# Substitutions in an antibody Fv against the copper chaperone PCu(A)C

The starting design is an antibody Fv with no reliably predicted position on its target, the copper chaperone PCu(A)C from Acetobacter. All structures and binding effects here are computed, not measured.

Target sequence: MKRSHFAVLFCAALSCSTYAVPRAWADNQPPLPVLPEQADAQKDITIFDTSLHLAPEGEPATVYFALSNASETAHLLTGVSSPVCQKLVGHHADQESTGGTRVLFTHLALPGNSTLVFPPGGYHLLCFGLSNNVRANQNVQFTFTFMGGSSKTVSIPVQDAGTDAESDHKPD

Starting design: VH: EVQLVESGGGLVQPGRSLKLSCLASGSTITGYFMKWIRQAPGKGLEWVASISARFGNTYYADTVKGRFTISRDNARNTLYLQMTSLRSEDTALYYCAANDVYHFVRGIDFWGPGTVVTVSS VL: EIVLTQSPTTMAASPGEKVTLNCLASSSVKYFTWYQQKSGASPKLWIYGASKLASGVPNRFSGSGSGTSYSLAISSMEAEDVATYYCLHDDGETPLTFGAGTKLELK

The predicted pose of the binder on its target:
């Protein structure tokens, strides 16, 4: 339903048409205020410890990364995309995918002064429809988007299928 | 905390090879973004090479690319720097250094004492 | 590639003087740290996140800045503050970039 704001026609002359009915409400809201701390979120967020792991034909590639927020301001990751992936979907290695898991990286909170590490045995992204020209030892571009409208593009190195990094070990 | 101790430095002639080691103790090196950083006599700090924590991706400064290889042996908790085609400008104190992946915001918070490499005729 | 330019190259200060060291980045940076290196010792993490003191750093030290311009200040110089100070940009991607250092001496 489209919202419209309309003033009643005030006409002193009898030549004004009585068919000047309320028009559909015009959306004349002022622009939403820009939140300065969110407009440049990409300056505060680092994407690091990245890898794209190739998979056997017919299976999606797996994308790993860590996120760090160096500022006091919390941020929100709103999406991840790549020209080499037809679809990027959240996944957990040991759990059935739920709707929440699949969209995890579309609304992920990034607390101030924090680092989020996603081990291979946990949450990660699946890249469906990986471009057939992507090979090991190349880099592919991934774009991370944030609340406030900023984004950051990083180069992610490609590794061969079947090599698992060690996971789940916490620093002592 | 991780503790880092370098070894393998020495005096070598130009064009020769040398392999540096960095033994880590107290924690596993796969929790750290490991680095070699060097300092020529009387000069500043220069990054040489890095290896990423979980996936072992390698990165090199342009001045050493093609000549140096960073690697690690996770079972021995040891980082390596294989140096080849050494030049006099490679003369430096070589530090092993680390960023804790879980506290990445803190930067490079662990450093070894360094090992000296001298490249001279 | 980001270049960090530190100024001054060398500075001398008397005990009790205020000291300010500067680091200018060629473009906006995200992870900005300061390291203190005393003669004959390994570098130590000193200030991280532009303004946060590492463990054991005296409160007379402070860090400030954002974007391309960063500073390290000492409110009252002490003899133990004699060292070379390096700024660093390290975002977990390559290359890492150190400034050339500022040598702080006692007058």
């Amino acid at each position: 339903m489209k919202r419209s704001h309309f003033a009643v026609l005030f006409c002193a002359a009898l030549s004004c048409s009585t068919y000047a009915v309320p028009r559909a409400w015009a959306d004349n809201q002022p622009p939403l205020p820009v939140l300065p701390e969110q407009a440049d979120a990409q300056k505060d967020i680092t994407i690091f410890d990245t890898s794209l792991h190739l998979a056997p034909e017919g299976e999606p590639a797996t994308v790993y990364f860590a996120l760090s927020n160096a500022s006091e301001t919390a941020h929100l990751l709103t999406g991840v995309s790549s020209p080499v992936c037809q679809k990027l979907v959240g996944h957990h290695a040991d759990q059935e995918s739920t709707g929440g898991t699949r969209v995890l990286f579309t609304h992920l909170a990034l607390p101030g002064n924090s680092t989020l590490v996603f081990p291979p045995g946990g949450y990660h992204l699946l890249c469906f429809g990986l471009s057939n020209n992507v090979r090991a030892n190349q880099n592919v571009q991934f774009t991370f988007t944030f609340m406030g409208g900023s984004s950051k593009t990083v180069s992610i190195p490609v590794q061969d299928a079947g090599t698992d990094a060690e996971s789940d070990h916490k620093p002592d | 905390e991780v503790q880092l101790v370098e070894s393998g430095g020495g005096l070598v002639q130009p064009g020769r090879s040398l392999k540096l080691s960095c033994l880590a103790s107290g924690s596993t090196i796969t929790g750290y973004f490991m680095k070699w950083i060097r300092q020529a006599p009387g000069k500043g700090l220069e990054w040489v090479a890095s290896i990423s924590a979980r996936f072992g991706n390698t990165y090199y400064a342009d001045t050493v690319k093609g000549r140096f290889t960073i690697s690690r042996d996770n079972a021995r908790n040891t980082l390596y720097l294989q140096m080849t085609s050494l030049r006099s400008e490679d003369t430096a104190l070589y530090y092993c250094a680390a960023n804790d992946v879980y506290h990445f915001v803190r930067g490079i918070d662990f450093w070894g004492p360094g090992t000296v490499v001298t490249v001279s005729s | 590639e980001i270049v960090l330019t530190q100024s001054p190259t060398t500075m001398a200060a008397s005990p009790g003087e205020k000291v300010t060291l500067n680091c200018l980045a060629s473009s906006s940076v995200k992870y900005f740290t300061w390291y203190q290196q005393k003669s004959g010792a390994s570098p130590k993490l000193w200030i991280y996140g532009a303004s946060k003191l590492a463990s054991g750093v005296p409160n007379r030290f402070s860090g400030s800045g954002s974007g391309t311009s960063y500073s390290l200040a000492i409110s009252s110089m002490e003899a133990e503050d004699v060292a070379t100070y390096y700024c660093l940009h390290d975002d977990g991607e390559t290359p890492l970039t150190f400034g050339a250092g500022t040598k702080l001496e006692l007058k």

Residues are numbered sequentially along each chain, not by an antibody scheme.

## Heavy-chain S52D and light-chain V29I

This mutant adds a negative charge to CDR-H2 and enlarges a side chain in CDR-L1. Neither original residue has assignable contacts. In silico, the pair should lower affinity relative to the start. The mutant has no dependable placement either, so contacts offer no explanation.

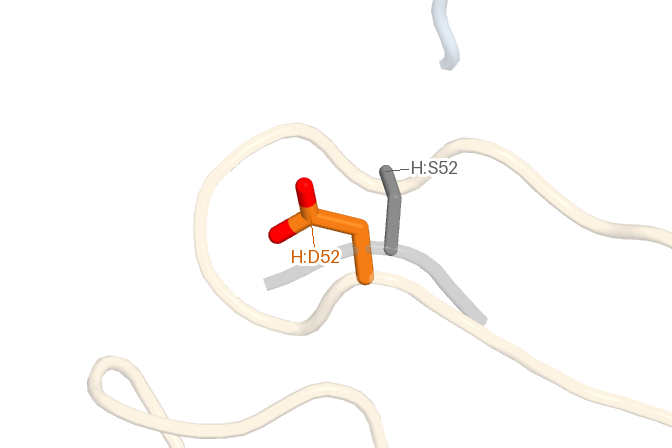
Heavy-chain S52D, with the old side chain gray and the new one orange; target residues, blue elsewhere, are too distant to appear. Here and below, any dashes link polar atoms that lie close in one sampled model; the text counts only contacts that most of the models share.

## Heavy-chain Y102F and light-chain S28E

Heavy-chain Tyr102 in CDR-H3 loses its hydroxyl, and light-chain Ser28 in CDR-L1 becomes acidic. With both in place, predicted binding is weaker than for the start. Their partners are unknown before and after.

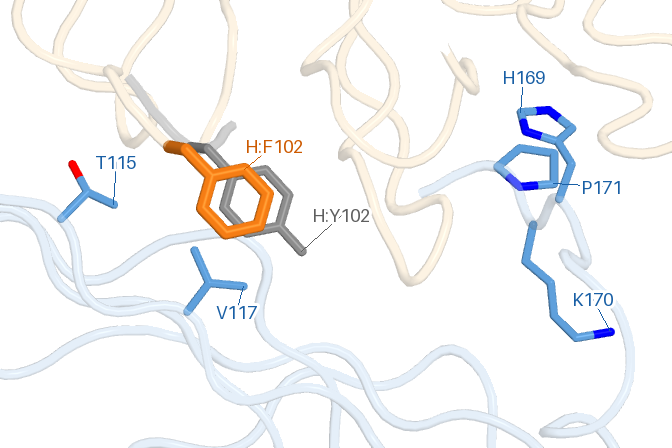
Heavy-chain Y102F with target Thr115, Val117 and His169.

## Heavy-chain F55G and V101I

Here CDR-H2 loses an aromatic ring and CDR-H3 gains a little bulk. These substitutions, when placed in the starting design, shift computed binding unfavorably. There is still no trustworthy interface to interpret, and the start is retained.

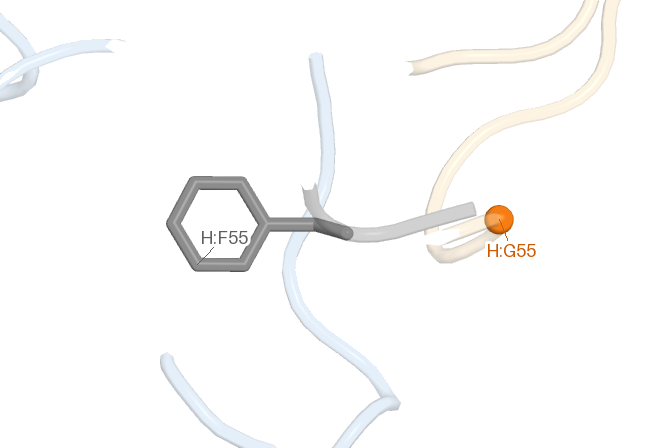
Heavy-chain F55G, with no target residue near enough to draw.

## Heavy-chain A53F and R54L

Two CDR-H2 neighbors without known partners change, alanine to an aromatic residue and arginine to an aliphatic one. The predicted effect on binding is favorable, and this mutant becomes the best design so far.

A defined interface emerges. Heavy-chain Phe53 rests against target Phe48, Asp49 and Val117, while heavy-chain Leu54 meets target Asp49 and Pro119. Both form backbone hydrogen bonds to Asp49. Covering this largely nonpolar patch probably helps, though neither substitution can be credited alone.

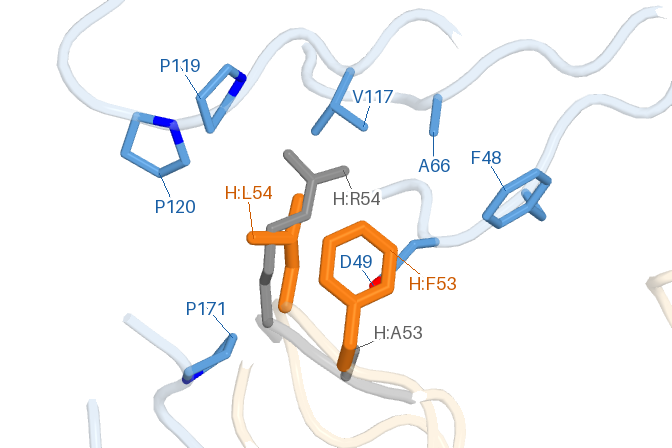
Heavy-chain A53F and R54L with target Phe48, Asp49, Val117 and Pro119.

## Heavy-chain L54I and Y102F

Heavy-chain Leu54 contacts target Asp49 and Pro119, and heavy-chain Tyr102 lies against target Val117. In silico, these substitutions should sharply lower affinity relative to the best design so far. The Fv loses its defined placement. Isoleucine's branching near the backbone may disturb CDR-H2, or the tyrosine hydroxyl may matter.

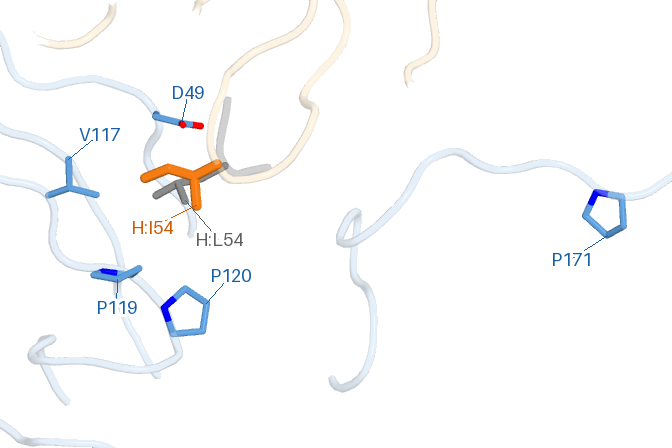
Heavy-chain L54I with target Asp49, Val117 and Pro119.

## Heavy-chain V105I and light-chain K52H

Heavy-chain Val105 in CDR-H3 sits against target Asn113, while light-chain Lys52 in CDR-L2 grazes target Glu72 and Asn113. With both substitutions in place, modelled binding is weaker than for the best design so far. No reliable contacts can be assigned. Extra bulk or reduced positive charge near Glu72 could be responsible.

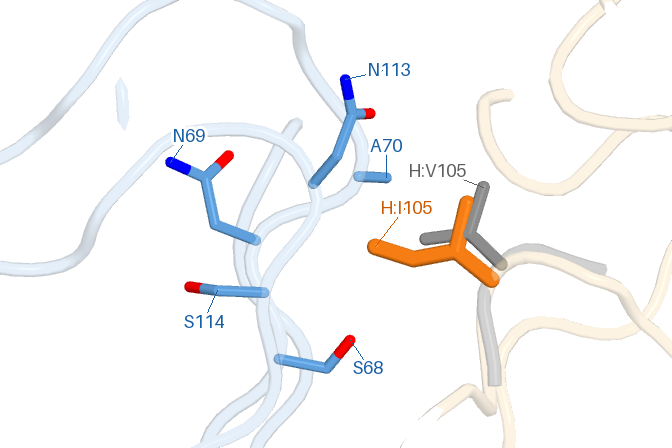
Heavy-chain V105I with target Ser68, Ala70 and Asn113.

## Heavy-chain F104Y

Heavy-chain Phe104 in CDR-H3 lightly brushes target Ser68 and Thr115. Tyrosine, when placed in the best design so far, shifts predicted binding favorably and is carried forward. The same light contacts remain, so they do not explain the gain, although a hydroxyl may suit these polar neighbors.

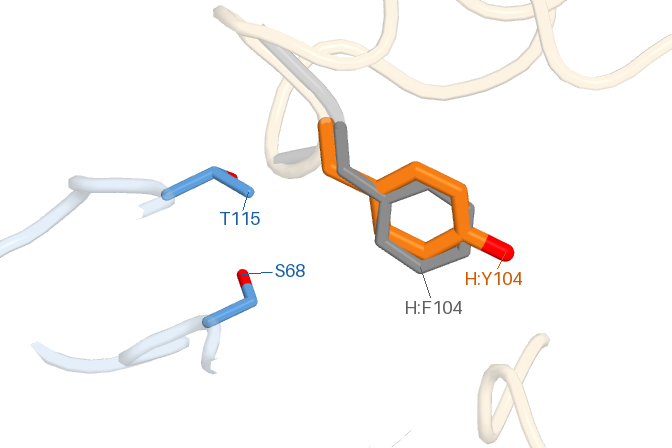
Heavy-chain F104Y with target Ser68 and Thr115.

## Heavy-chain G31S and V101A

Heavy-chain Gly31 in CDR-H1 has no consistent partner, and heavy-chain Val101 makes a backbone hydrogen bond to target Thr115. The computed effect on binding is favorable, and both substitutions are kept. The new Ser31 also lacks a partner, and Ala101 only skims target Thr115 and Val117, leaving the improvement unexplained.

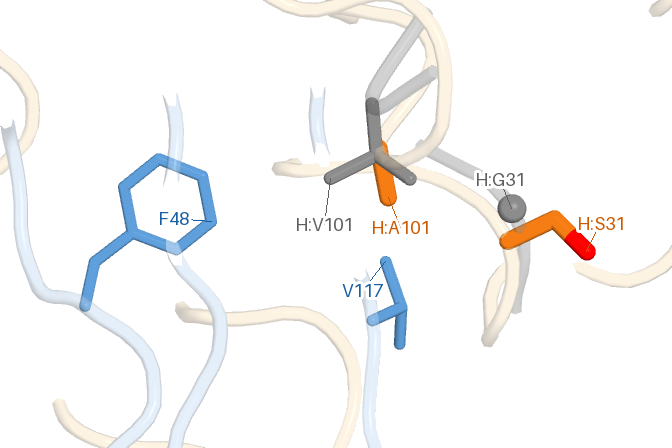
Heavy-chain G31S and V101A with target Phe48 and Val117.

## Heavy-chain F53L and F55L

Heavy-chain Phe53 covers target Phe48, Asp49 and Val117, while heavy-chain Phe55 contacts target Asp49, Ser51, His53, Tyr64 and Pro120. In silico, two leucines here should greatly lower affinity. The binding position becomes uncertain, suggesting that at least one site needs a broad, flat ring.

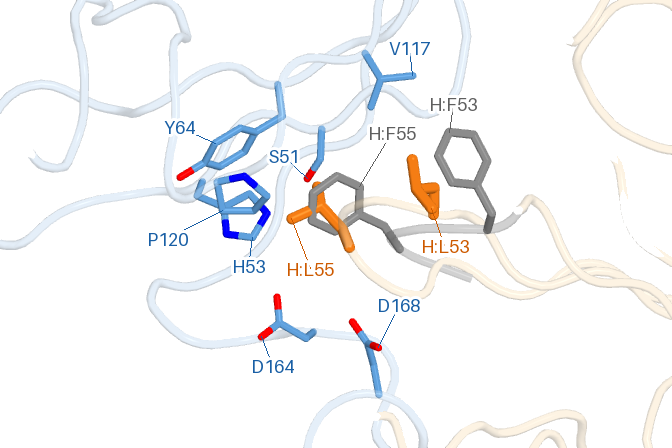
Heavy-chain F53L and F55L with target His53, Tyr64, Val117 and Pro120.

## Heavy-chain T30L and L54F

Heavy-chain Thr30 in CDR-H1 makes no lasting contact, and heavy-chain Leu54 touches target Asp49 and Pro119. With these substitutions in place, predicted binding is much stronger than for the best design so far, and both are adopted.

Heavy-chain Phe54 keeps the backbone hydrogen bond to target Asp49 and spreads across Val117, Pro119 and Pro120. Heavy-chain Leu30 just reaches target Ala165 and Glu166. Elsewhere in the heavy chain, Phe53 gains contact with target Ala66, Ser71 meets target His169, and Asn57 hydrogen-bonds to the target's Asp49 backbone. Aromatic rings stack well on prolines, making Phe54 the likelier contributor, though it is not tested alone.

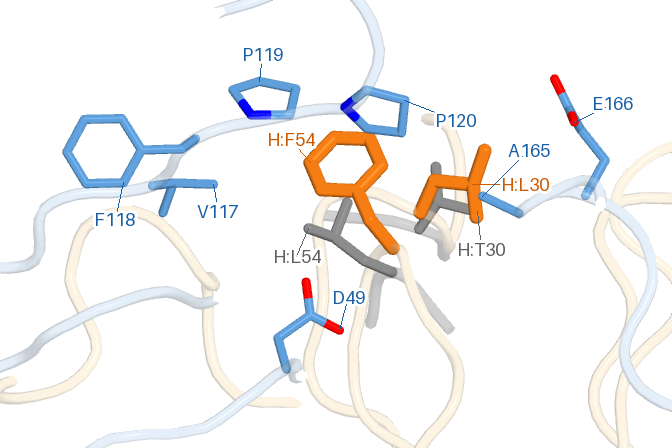
Heavy-chain T30L and L54F with target Val117, Pro119, Pro120, Ala165 and Glu166.

## Heavy-chain F54L and light-chain Y31W

Heavy-chain Phe54, over the target prolines, reverts to leucine. Light-chain Tyr31 in CDR-L1, which hydrogen-bonds to target Thr46 and Ser68 and touches Ala70, becomes tryptophan. Placed in the best design so far, the pair shifts computed binding very unfavorably. No clear placement survives. Since leucine allowed one earlier, the bulkier, hydroxyl-free tryptophan probably contributes.

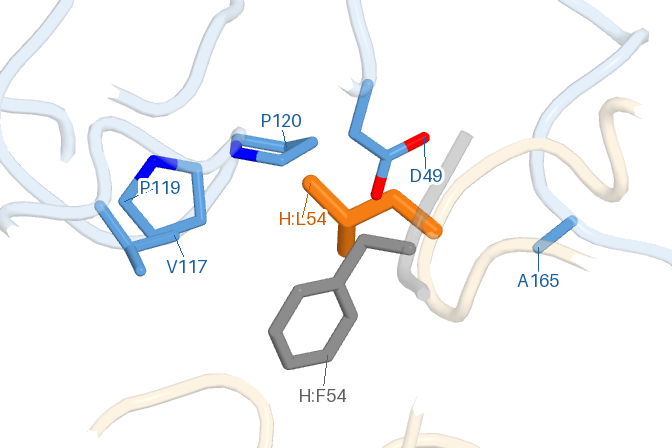
Heavy-chain F54L with target Asp49, Val117, Pro119 and Pro120.

## Heavy-chain V105P and light-chain G92L

Heavy-chain Val105 contacts target Asn113, and light-chain Gly92 in CDR-L3 grazes target Thr46 and Phe48. The predicted effect of these substitutions is strongly detrimental.

The leucine presses against Thr46 and Phe48, but the proline only brushes target Ser68 and Thr115. Heavy-chain Phe53 loses its hydrogen bond to target Asp49 and its contact with Ala66, and heavy-chain Arg72 no longer rests against target Asp168. A local gain in contact may thus accompany a costly shift across the interface.

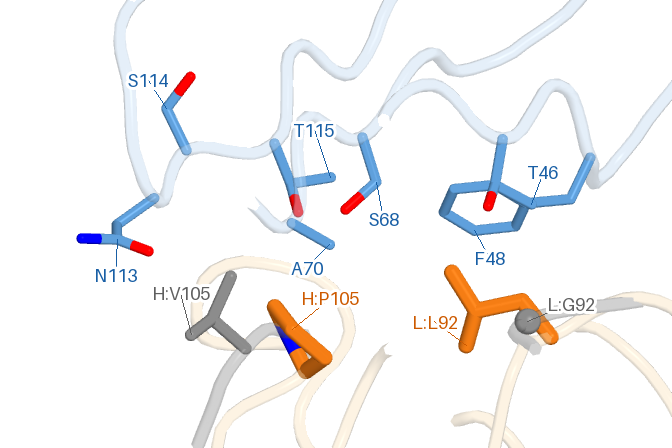
Heavy-chain V105P and light-chain G92L with target Thr46, Phe48, Ser68, Asn113 and Thr115.

## Heavy-chain F33W and light-chain K30Y

Heavy-chain Phe33 in CDR-H1 lies against target Phe48. Light-chain Lys30 in CDR-L1 contacts target Asp44 and Ala70 and hydrogen-bonds to Thr46 and the Ile45 backbone, though it sits near the like-charged Lys152. In silico, the pair should lower affinity substantially. The mutant cannot be placed reliably, perhaps because tryptophan crowds Phe48 or the lysine's hydrogen bonds are missed.

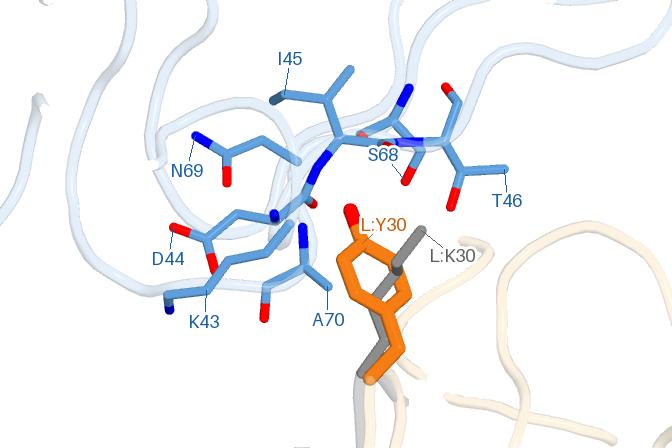
Light-chain K30Y with target Asp44, Ile45, Thr46 and Ala70.

## Heavy-chain F53A and V105P

Heavy-chain Phe53 covers target Phe48, Asp49, Ala66 and Val117, and heavy-chain Val105 meets target Asn113. With alanine and proline in place, modelled binding is far weaker than for the best design so far. The interface becomes undefined. An earlier Pro105 mutant kept its placement, which casts suspicion on the missing ring.

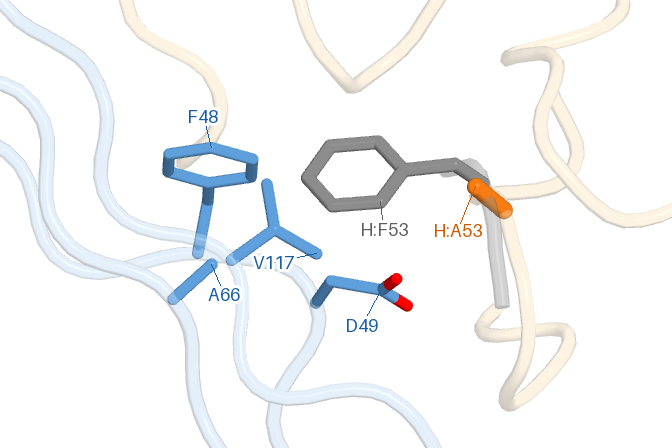
Heavy-chain F53A with target Phe48, Asp49, Ala66 and Val117.

## Heavy-chain N57Q and light-chain K52L

Heavy-chain Asn57 in CDR-H2 hydrogen-bonds to the backbone of target Asp49 and Thr50. Light-chain Lys52 now forms a salt bridge with target Glu72. These substitutions, when placed in the best design so far, shift predicted binding steeply downward.

Glutamine keeps those backbone bonds and adds a bond to Thr50, but the salt bridge disappears, and heavy-chain Phe53 loses its hydrogen bond to target Asp49. The losses apparently outweigh the gain.

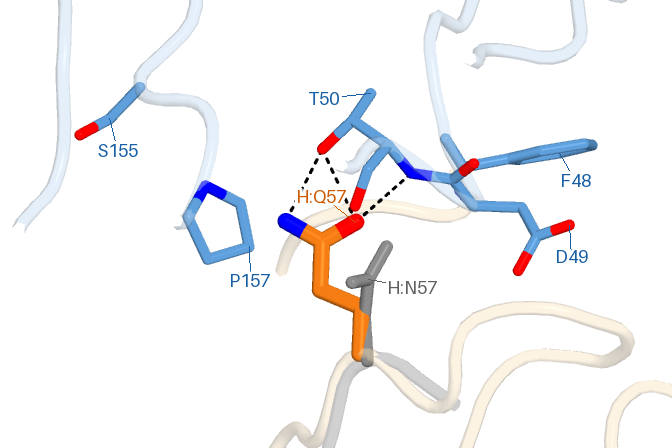
Heavy-chain N57Q with target Phe48, Asp49 and Thr50.

## Heavy-chain F53A and Y104F

Heavy-chain Phe53 and Tyr104 both now touch target Phe48, and the tyrosine makes a backbone hydrogen bond to target Thr115. The computed effect of reverting both is severely detrimental. No dependable placement remains. Phe104 permitted one before, so Ala53 is again suspect, with the lost hydroxyl probably adding to the cost.

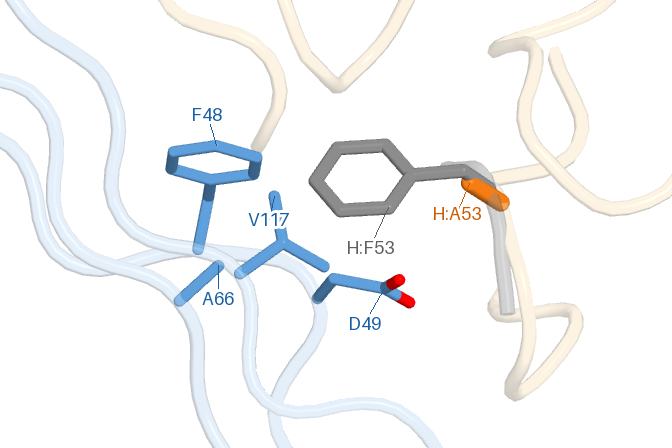
Heavy-chain F53A beside target Phe48, Asp49, Ala66 and Val117.

## Heavy-chain V105R and light-chain Y31F

Heavy-chain Val105, beside target Asn113, becomes long and charged. Light-chain Tyr31, hydrogen-bonded to target Thr46 and Ser68, loses its hydroxyl. In silico, this mutant should have much lower affinity than the best design so far. Its position is unresolved, and either crowding by arginine or lost hydrogen bonds could be the cause.

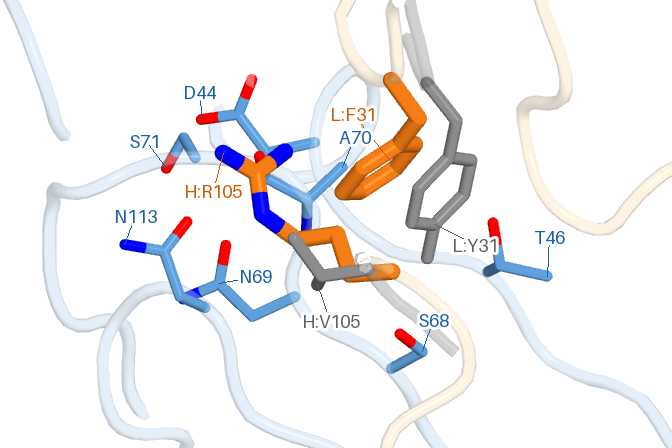
Heavy-chain V105R and light-chain Y31F with target Thr46, Ser68, Ala70 and Asn113.

## The final design

The overall best design carries heavy-chain T30L, G31S, A53F, R54F (by way of leucine), V101A and F104Y, with the light chain unchanged. It has a well-defined modelled interface and is predicted to bind far better than the start.

Final design: VH: EVQLVESGGGLVQPGRSLKLSCLASGSTILSYFMKWIRQAPGKGLEWVASISFFFGNTYYADTVKGRFTISRDNARNTLYLQMTSLRSEDTALYYCAANDAYHYVRGIDFWGPGTVVTVSS VL: EIVLTQSPTTMAASPGEKVTLNCLASSSVKYFTWYQQKSGASPKLWIYGASKLASGVPNRFSGSGSGTSYSLAISSMEAEDVATYYCLHDDGETPLTFGAGTKLELK

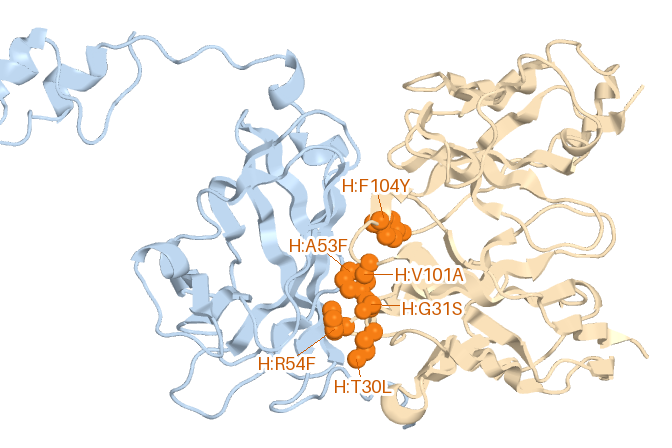
The final complex, with the target pale blue, the binder pale orange and side chains that differ from the start as orange spheres.

## What this target wants from a binder

The predictions favor an aromatic CDR-H2. Heavy-chain Phe53, Phe54 and Phe55 together cover target Phe48, Tyr64, Val117, Pro119 and Pro120, and each makes a backbone hydrogen bond to target Asp49. The short, polar heavy-chain Ser52 and Asn57 add bonds to that same residue.

In CDR-H3, the favored combination is a small Ala101, tyrosines at 102 and 104, and a compact Val105. Heavy-chain Phe33 adds contact with target Phe48, while framework Ser71, Arg72 and Asn74 engage the target loop from Ala165 to His169.

The light chain supplies polar partners: Lys30 and Tyr31 hydrogen-bond around target Thr46, Lys52 pairs with target Glu72, and Glu93 with target Lys152.

The predictions argue against shrinking the CDR-H2 rings, replacing heavy-chain Val105, giving up light-chain Lys30, Tyr31 or Lys52, or adding bulk at heavy-chain 33 or light-chain 92. These cautions all come from paired substitutions, so each position's own share remains uncertain.